The target is a NUDIX hydrolase from Candidatus Woesebacteria, possibly a single domain of it.

Target sequence: MDFYDLPKGKALLVSQKALIKKQSRLLVLKNTTDNPQWELPGGLLEMGEDMESGLKREVKEETGIEISVEKLVATWDYWLESFRFKDNKVLDVRVIGLAYFCSKTGGKIKLSHEHSQYKWTTKRELLNLNLALNSKIAIKAYINNKF

Starting nanobody, numbered sequentially along the chain: QVQLQESGGGLVQAGGSLRLSCAASGNDFSTNDFGWYRQAPGKERELVASITSGGRTNYADSVKGRFTISRDNAKNTVYLQMNSLKPEDTAVYYCAAIEYVQRGSSSGDGRESIYWGQGTQVTVSS

Modelled complex:
Amino acid sequence: MDFYDLPKGKALLVSQKALIKKQSRLLVLKNTTDNPQWELPGGLLEMGEDMESGLKREVKEETGIEISVEKLVATWDYWLESFRFKDNKVLDVRVIGLAYFCSKTGGKIKLSHEHSQYKWTTKRELLNLNLALNSKIAIKAYINNKF
Amino acid sequence: QVQLQESGGGLVQAGGSLRLSCAASGNDFSTNDFGWYRQAPGKERELVASITSGGRTNYADSVKGRFTISRDNAKNTVYLQMNSLKPEDTAVYYCAAIEYVQRGSSSGDGRESIYWGQGTQVTVSS
């Protein structure tokens, strides 16, 4: 493989998740898919943004709130075969995940069309939620206290 | 949207074998991952075996060496060959189809969508 070429049919993605704290609770969002799951606020880093600005943008878009991005508390990676992008392109993807502790600094929660519910939940309650894959990994790292 | 129909369950004596089949209908079989899950009374549904769209397999420790998952893309069918069955393998077995889809905005994260079959009972007598 040439150093400058990506493998055909593959992509590298950076996913960022916010562990937004309020006292001893975390903000989780319920998505609006046909098989709804709970997830952390966040999303994919875009090519033109730095990591902090990207995470703030995603949180603002999804929840309407403003945050300070504090400590990186988890990293993970995995492969997904046959990942379907919004333009219906299907690629195998390598995902690099980053989770940060964050604090709310402003705004009031106003969910986008992507989410139907939110809640401030405890570590114990997190174990009982139907969690989306990327958020499940980040939350397990948080619960296990691996800082 | 995929629909899944399991078959091949039943009663078998310990040490015996069964082959479960999962017929999938709908589009996108070749791009889906599939899994076999099981749920015994009073227990959580657990992954038993999975197979990716590319054919890579994974197994729960409790079934390694005894169970084999496979797929036939020409027949849109997933199989679970279960050998050396034990009473603790008794459960309802579910086929699951899994796809990973970008949701939300153009920078939205991927989310798994899981589609379940109705389940088939496997009972292993001692």
């Amino acid at each position: 493989m040439d150093f400058y070429d990506l493998p055909k049919g593959k992509a590298l993605l950076v996913s960022q998740k916010a562990l937004i704290k309020k006292q001893s609770r975390l903000l989780v969002l319920k998505n609006t898919t046909d098989n709804p799951q709970w997830e952390l606020p966040g999303g994919l880093l875009e090519m033109g943004e730095d990591m902090e600005s990207g995470l703030k943008r995603e949180v603002k878009e999804e929840t309407g709130i403003e945050i300070s991005v504090e400590k990186l508390v988890a990293t993970w990676d995995y492969w997904l075969e046959s990942f379907r992008f919004k333009d219906n392109k299907v690629l195998d993807v390598r995902v690099i995940g980053l989770a940060y502790f964050c604090s709310k600094t402003g705004g009031k929660i106003k969910l986008s069309h992507e989410h139907s519910q939110y809640k401030w939940t405890t570590k114990r309650e997190l174990l009982n939620l139907n969690l989306a894959l990327n958020s499940k990994i980040a939350i397990k790292a948080y619960i296990n206290n691996k800082f | 949207q995929v629909q899944l129909q399991e078959s091949g369950g039943g009663l078998v004596q310990a040490g015996g074998s069964l082959r479960l089949s999962c017929a999938a209908s709908g589009n996108d079989f070749s791009t889906n991952d599939f899994g076999w899950y099981r749920q015994a009374p009073g227990k959580e549904r657990e992954l038993v075996a999975s197979i990716t769209s590319g054919g890579r397999t994974n197994y729960a420790d409790s079934v390694k060496g005894r169970f084999t998952i496979s797929r036939d893309n020409a027949k849109n069918t997933v199989y679970l060959q279960m050998n050396s069955l034990k009473p603790e393998d008794t459960a309802v077995y579910y086929c699951a189809a899994i796809e990973y889809v970008q949701r939300g905005s153009s920078s939205g994260d991927g989310r798994e969508s899981i589609y379940w079959g109705q389940g088939t009972q496997v009972t292993v007598s001692s």

All structures and binding effects here are computed, not measured, and may be mistaken.

## Mutant 1: G54S/R56Q/G104W

In the binder's CDR2, Gly54 makes a backbone hydrogen bond to target Glu81, and Arg56 forms a salt bridge with it. The backbone of Gly104, in CDR3, bonds to target Lys86. The modelled interface deteriorates, and the starting design remains the running best. No reliable pose emerges. Removing the charge facing Glu81 or crowding CDR3 with tryptophan could each be responsible.

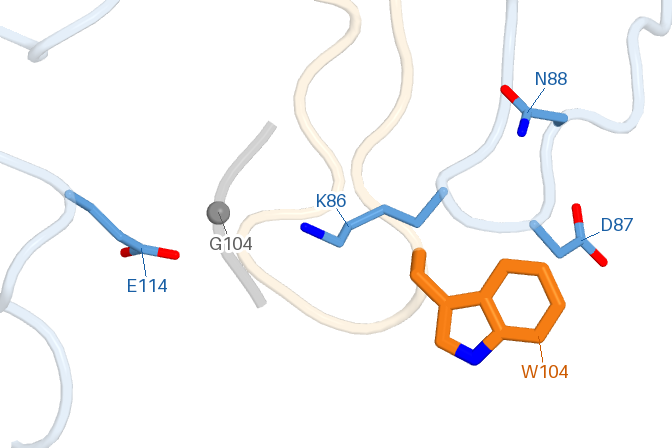
G104W overlaid on the earlier pose near target Lys86, Asp87 and Glu114, with the old side chain gray, the new one orange and target residues blue. Each close-up shows one of several predicted models, with close polar atoms joined by dashes; some don't hold up in repeat predictions, and the text doesn't count them.

## Mutant 2: T31E/G54H/V101Y

Binder Thr31 (CDR1) only grazes target Ser82 and Arg84, Gly54 bonds to Glu81, and Val101 (CDR3) brushes Phe83 and Arg84. The result is a predicted gain, and all three mutations enter the running best.

Glu31 forms a salt bridge with target Arg84 and packs against Val90. His54 keeps the backbone bond, lies against Glu81 and Asp92, and hydrogen-bonds to Asp92, while Tyr101 stays peripheral. Elsewhere, binder Arg103 gains bonds to target Thr32 and Glu114, and binder Arg111 loses its packing on Asn31. Better pairing with the target's charged side chains plausibly helps, though no mutation is isolated.

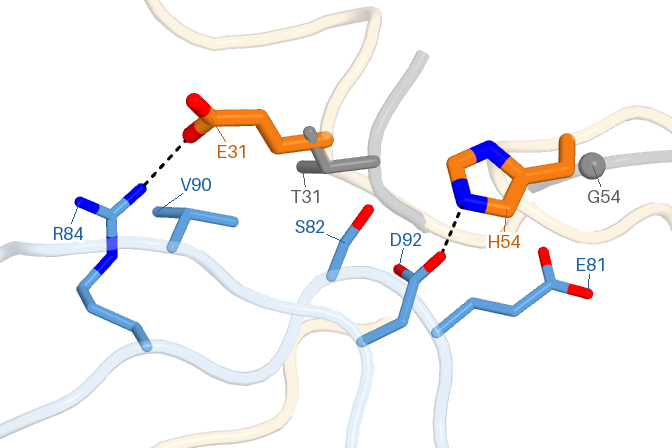
G54H and T31E with target Glu81, Ser82, Arg84, Val90 and Asp92.

## Mutant 3: R103F

Arg103, in the binder's CDR3, hydrogen-bonds to target Thr32 and the Glu114 backbone, and rests against Thr33 and Glu114. This mutant is predicted to bind much more tightly and becomes the running best. Phe103 gives up the hydrogen bonds and packs against all three residues. A rigid ring probably suits the threonine methyl groups and the carbon stretch of glutamate better than a flexible, charged chain that is costly to desolvate.

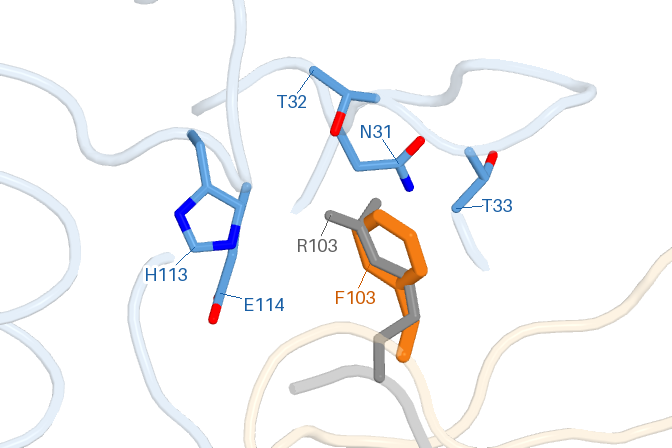
R103F with target Thr32, Thr33 and Glu114.

## Mutant 4: R56L/Y101R

Binder Arg56 supplies the salt bridge to target Glu81, and Tyr101 lightly touches Thr33, Phe83 and Arg84. A large predicted loss follows, with no dependable pose, so neither mutation is kept. Leucine cannot pair with Glu81, and Arg101 might be repelled by target Arg84. Both mutants that remove Arg56 fare badly, though each carries other changes.

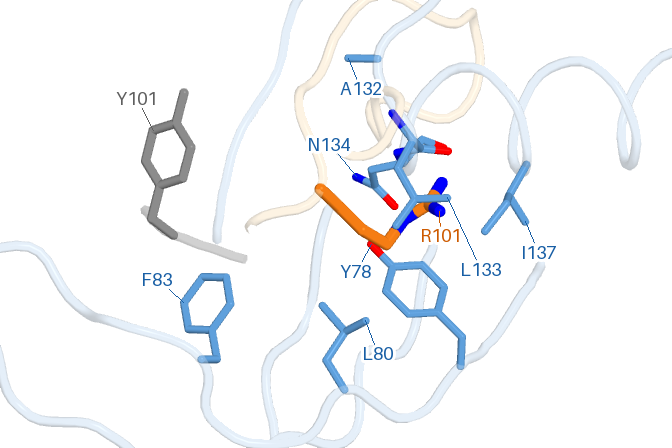
Y101R overlaid on the earlier pose near target Leu80, Phe83 and Leu133.

## Mutant 5: Y100W/S113N/I114T

In CDR3, binder Tyr100 packs against target Leu80 and Leu133 and pairs backbones with Arg84. Binder Ser113 and Ile114 have no lasting target contact. The modelled interface deteriorates sharply, and the running best stands. The complex cannot be placed with confidence. Tryptophan may be too large for the leucine patch, or the other mutations may disturb the base of the loop.

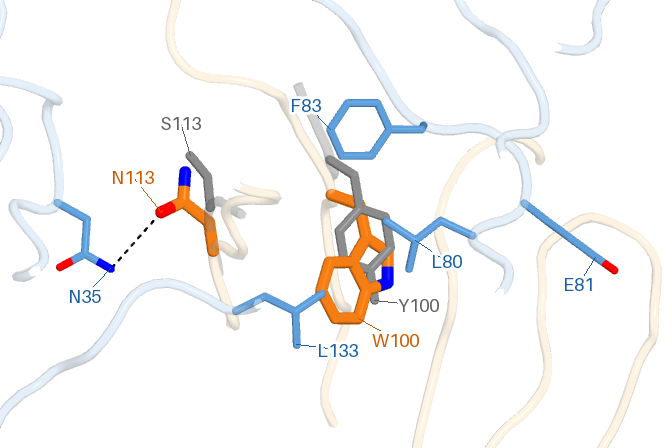
Y100W and S113N with target Leu80, Phe83 and Leu133.

## Mutant 6: T52R/Y100A/S105G

Binder Thr52 (CDR2) hydrogen-bonds to and packs against target Glu81, Tyr100 covers the leucines, and the Ser105 backbone (CDR3) bonds to Glu114. Predicted binding is far weaker, with no trustworthy pose, and the mutant is dropped. Alanine would strip away hydrophobic packing, arginine may not fit threonine's space, and glycine could loosen the loop.

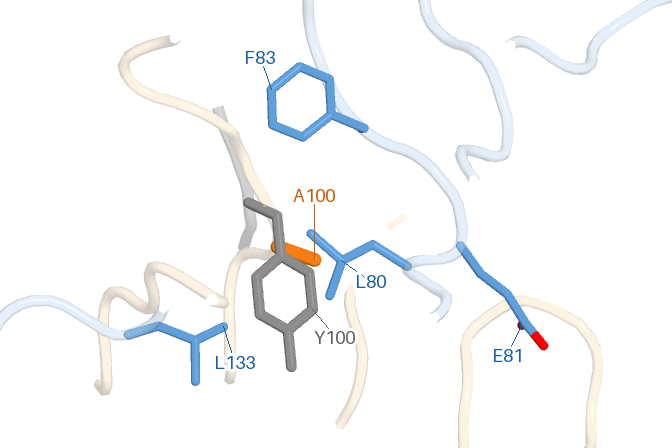
Y100A overlaid on the earlier pose near target Leu80, Phe83 and Leu133.

## Mutant 7: S53G

Ser53, in the binder's CDR2, hydrogen-bonds to target Glu81 and Ser82. This single change brings a large predicted loss, so serine stays. Gly53 bonds only to Glu81, through its backbone, and a new backbone bond from binder Glu31 to Ser82 does not compensate. The serine hydroxyl probably helps seat CDR2, and glycine may also make the loop too mobile.

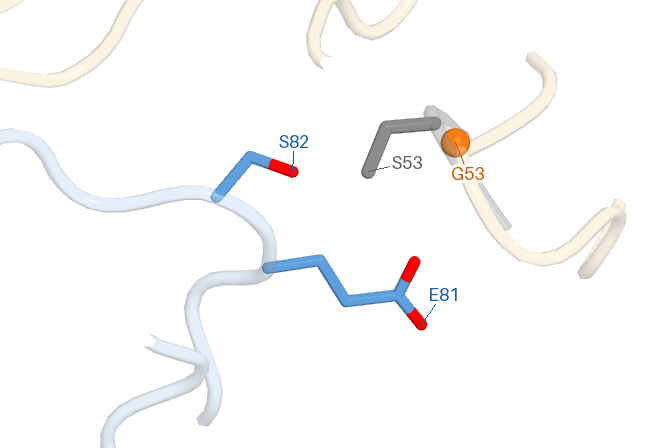
S53G with target Glu81 and Ser82.

## Mutant 8: T52M/S105L

Both mutations replace small hydroxyl-bearing binder residues: Thr52, bonded to target Glu81, and Ser105, whose backbone bonds to Glu114. The mutant is predicted to bind much more weakly and is set aside. Its pose is uncertain, but larger nonpolar side chains are a likely mismatch beside these carboxylates.

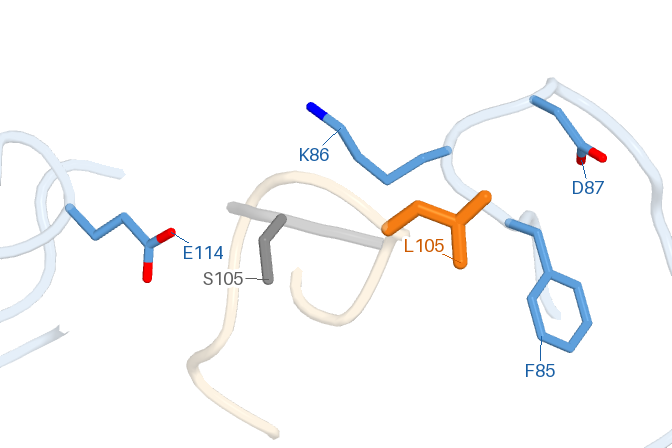
S105L overlaid on the earlier pose near target Phe85, Lys86 and Glu114.

## Mutant 9: D28E/S53R

Binder Asp28 (CDR1) forms a salt bridge with target Arg84, and Ser53 bonds to Glu81 and Ser82. The modelled interface deteriorates severely, leaving no credible pose and the running best unchanged. Since glutamate preserves the charge at 28, suspicion falls more on arginine, which may be too bulky for serine's place despite the nearby acid.

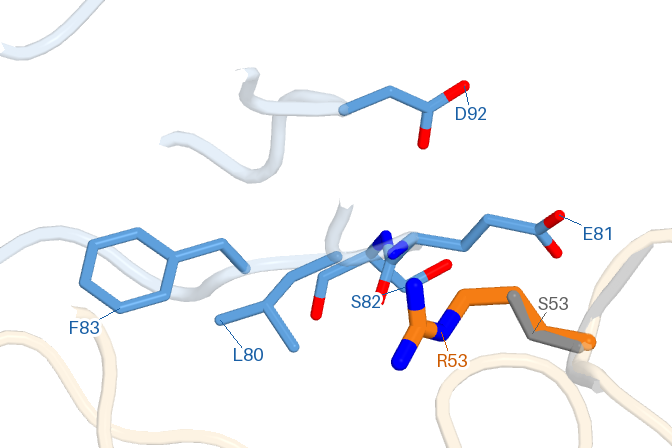
S53R overlaid on the earlier pose near target Glu81, Ser82 and Asp92.

## Mutant 10: Y101W

Binder Tyr101 has only glancing contact with target Thr33, Phe83 and Arg84. Tryptophan produces a large predicted loss and is not kept. No reliable pose is found, and tyrosine's sparse contacts do not explain this. Valine and tyrosine are both accommodated here, so the larger ring may exceed the available space or distort CDR3.

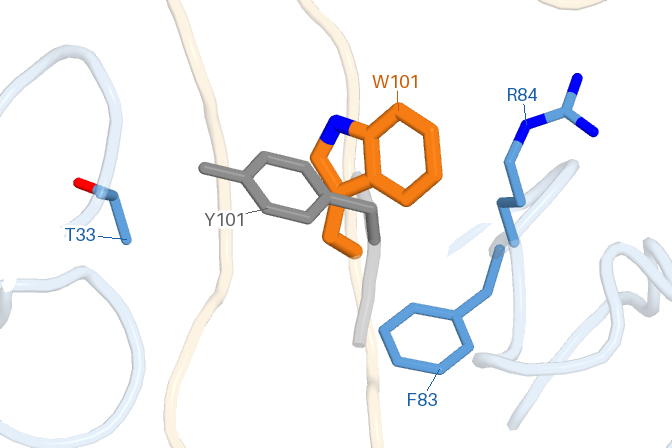
Y101W overlaid on the earlier pose near target Thr33, Phe83 and Arg84.

## Mutant 11: T52R/H54K/R111T

Binder Thr52 and His54 engage target Glu81, His54 also bonds to Asp92, and Arg111 (CDR3) forms a salt bridge with Glu39. Predicted binding falls steeply, and the running best holds. The pose is unresolved. Threonine forfeits the Glu39 charge pair, and long cationic chains in CDR2 may be poor substitutes for compact, well-placed hydrogen-bonding groups.

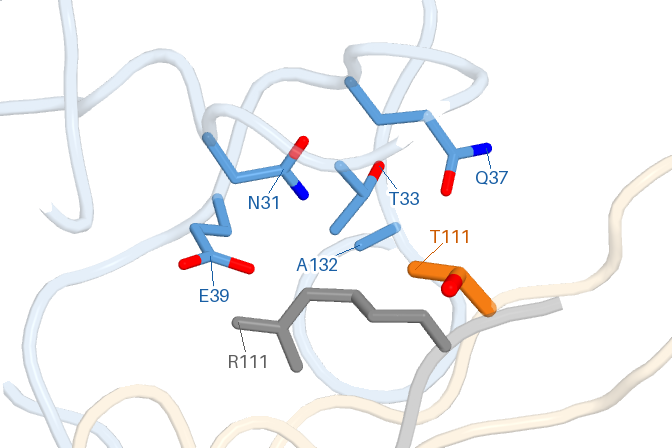
R111T with target Thr33, Gln37 and Glu39.

## Mutant 12: Y101H/D109E

Binder Tyr101 skims target Thr33, Phe83 and Arg84. Asp109, in CDR3, forms a salt bridge with target Lys17, hydrogen-bonds to Ser15 and Asn134, and packs against Gly43. The modelled interface deteriorates greatly, and both mutations are discarded.

Glu109 keeps those interactions and adds packing against target Leu44 and Asn134. His101 no longer reaches Thr33, and binder Tyr100 loses contact with Leu133. The longer acid may displace the loop, but the contacts hardly account for so large a loss.

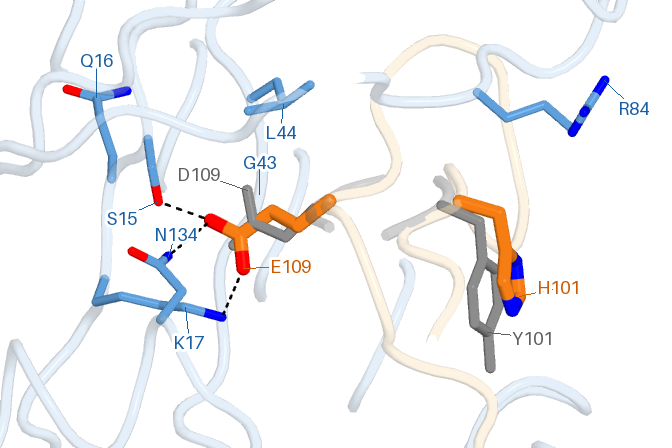
D109E and Y101H with target Ser15, Lys17, Leu44, Arg84 and Asn134.

## Mutant 13: T52N/S53A/F103N

Binder Thr52 and Ser53 hold target Glu81, Ser53 also bonds to Ser82, and Phe103 lies against Thr32, Thr33 and Glu114. The outcome is a large predicted loss without a dependable pose, so nothing carries forward. Losing the hydroxyl at 53 and the ring at 103 are both plausible causes, given the single mutants at those positions.

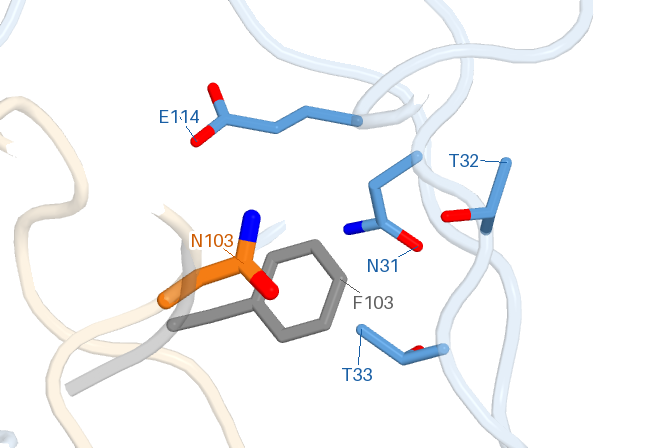
F103N with target Thr32, Thr33 and Glu114.

## Mutant 14: S106R

Ser106, in the binder's CDR3, makes only faint contact with target Lys86. With arginine, the nanobody is predicted to bind far more weakly, and serine is retained. No convincing pose remains. Its neighbours Ser105 and Ser107 both bond to the target, so this stretch may sit too snugly for a long, charged side chain.

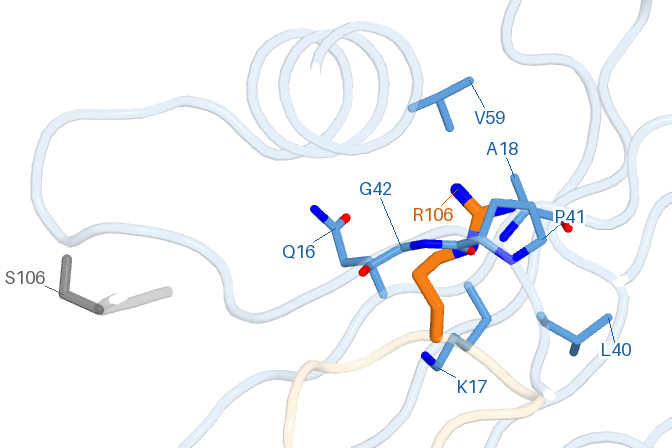
S106R overlaid on the earlier pose near target Lys17, Leu40, Pro41 and Gly42.

## Mutant 15: D28S/G104S

Binder Asp28 pairs with target Arg84, and the Gly104 backbone bonds to Lys86. The modelled interface deteriorates markedly, and the running best is unchanged. Without a reliable pose the cause is uncertain. The salt bridge is removed, but this is also the second mutant to lose ground when Gly104 gains a side chain, suggesting that the loop needs glycine's size or backbone freedom.

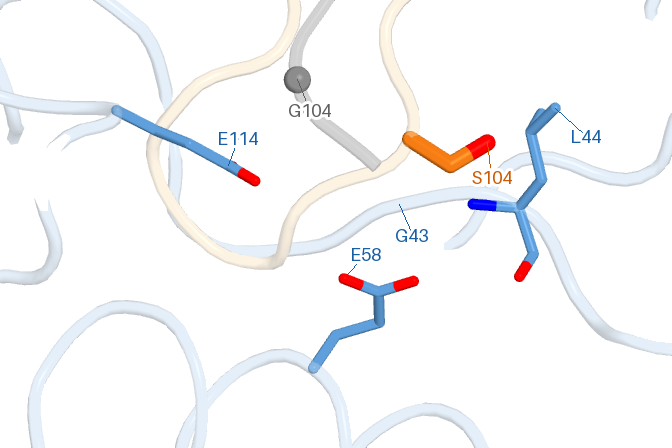
G104S overlaid on the earlier pose near target Gly43, Leu44, Glu58 and Glu114.

## Mutant 16: D28K/G110P

Binder Asp28 forms its salt bridge with target Arg84, while Gly110, in CDR3, just brushes Phe83. The modelled interface improves, and both mutations join the running best.

Pro110 packs against target Leu80 and Phe83 and may also stiffen the loop. Lys28 puts a positive charge near Arg84, which binder Glu31 still pairs with. Proline is the likelier source of the gain, though neither mutation is tested alone. The Asp28 salt bridge appears dispensable in this setting.

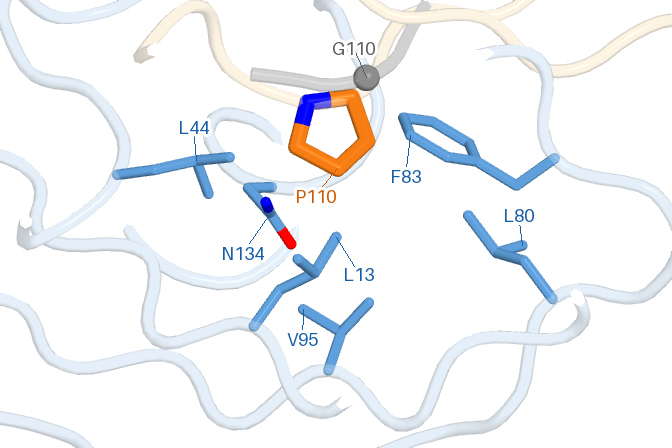
G110P with target Leu80 and Phe83.

## The resulting design

Mutant 16 is the best overall, carrying D28K/T31E/G54H/V101Y/R103F/G110P. Its modelled pose is confident, and it is predicted to bind much more tightly than the starting nanobody.

Final sequence: QVQLQESGGGLVQAGGSLRLSCAASGNKFSENDFGWYRQAPGKERELVASITSHGRTNYADSVKGRFTISRDNAKNTVYLQMNSLKPEDTAVYYCAAIEYYQFGSSSGDPRESIYWGQGTQVTVSS

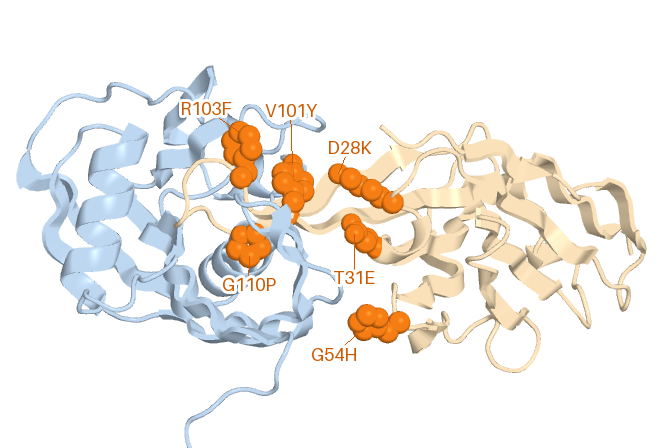
The final complex, with the target pale blue, the binder pale orange and side chains that differ from the start as orange spheres.

## What the predictions favor

The target's stretch from Leu80 to Lys86 carries much of the interface. Its Glu81, Ser82 and nearby Asp92 are matched by polar CDR2 residues: Thr52, Ser53, His54 and Arg56. Target Arg84 takes an acid, binder Glu31, and pairs backbones with binder Tyr100 and Gln102.

The predictions favor rings on the nonpolar surfaces: binder Tyr100 and Pro110 against target Leu80, Phe83 and Leu133, and binder Phe103 against Thr32, Thr33 and Glu114. Phe103 is the only gain traced to a single mutation.

Further along CDR3, they favor keeping the small residues at 104 to 107, including Ser107, which bonds to target Leu44, Arg57 and Glu58. The charge pairs of binder Asp109 with target Lys17 and binder Arg111 with target Glu39 also persist in the best design.

The clearest things to avoid in the binder are glycine at 53, tryptophan at 101 and arginine at 106, each a large predicted loss alone. Combined mutants also caution against bulk at 52, 53 and 105, replacing Arg56, Tyr100 or Gly104, and lengthening Asp109. Light contact with the target does not mean that a position has room to spare.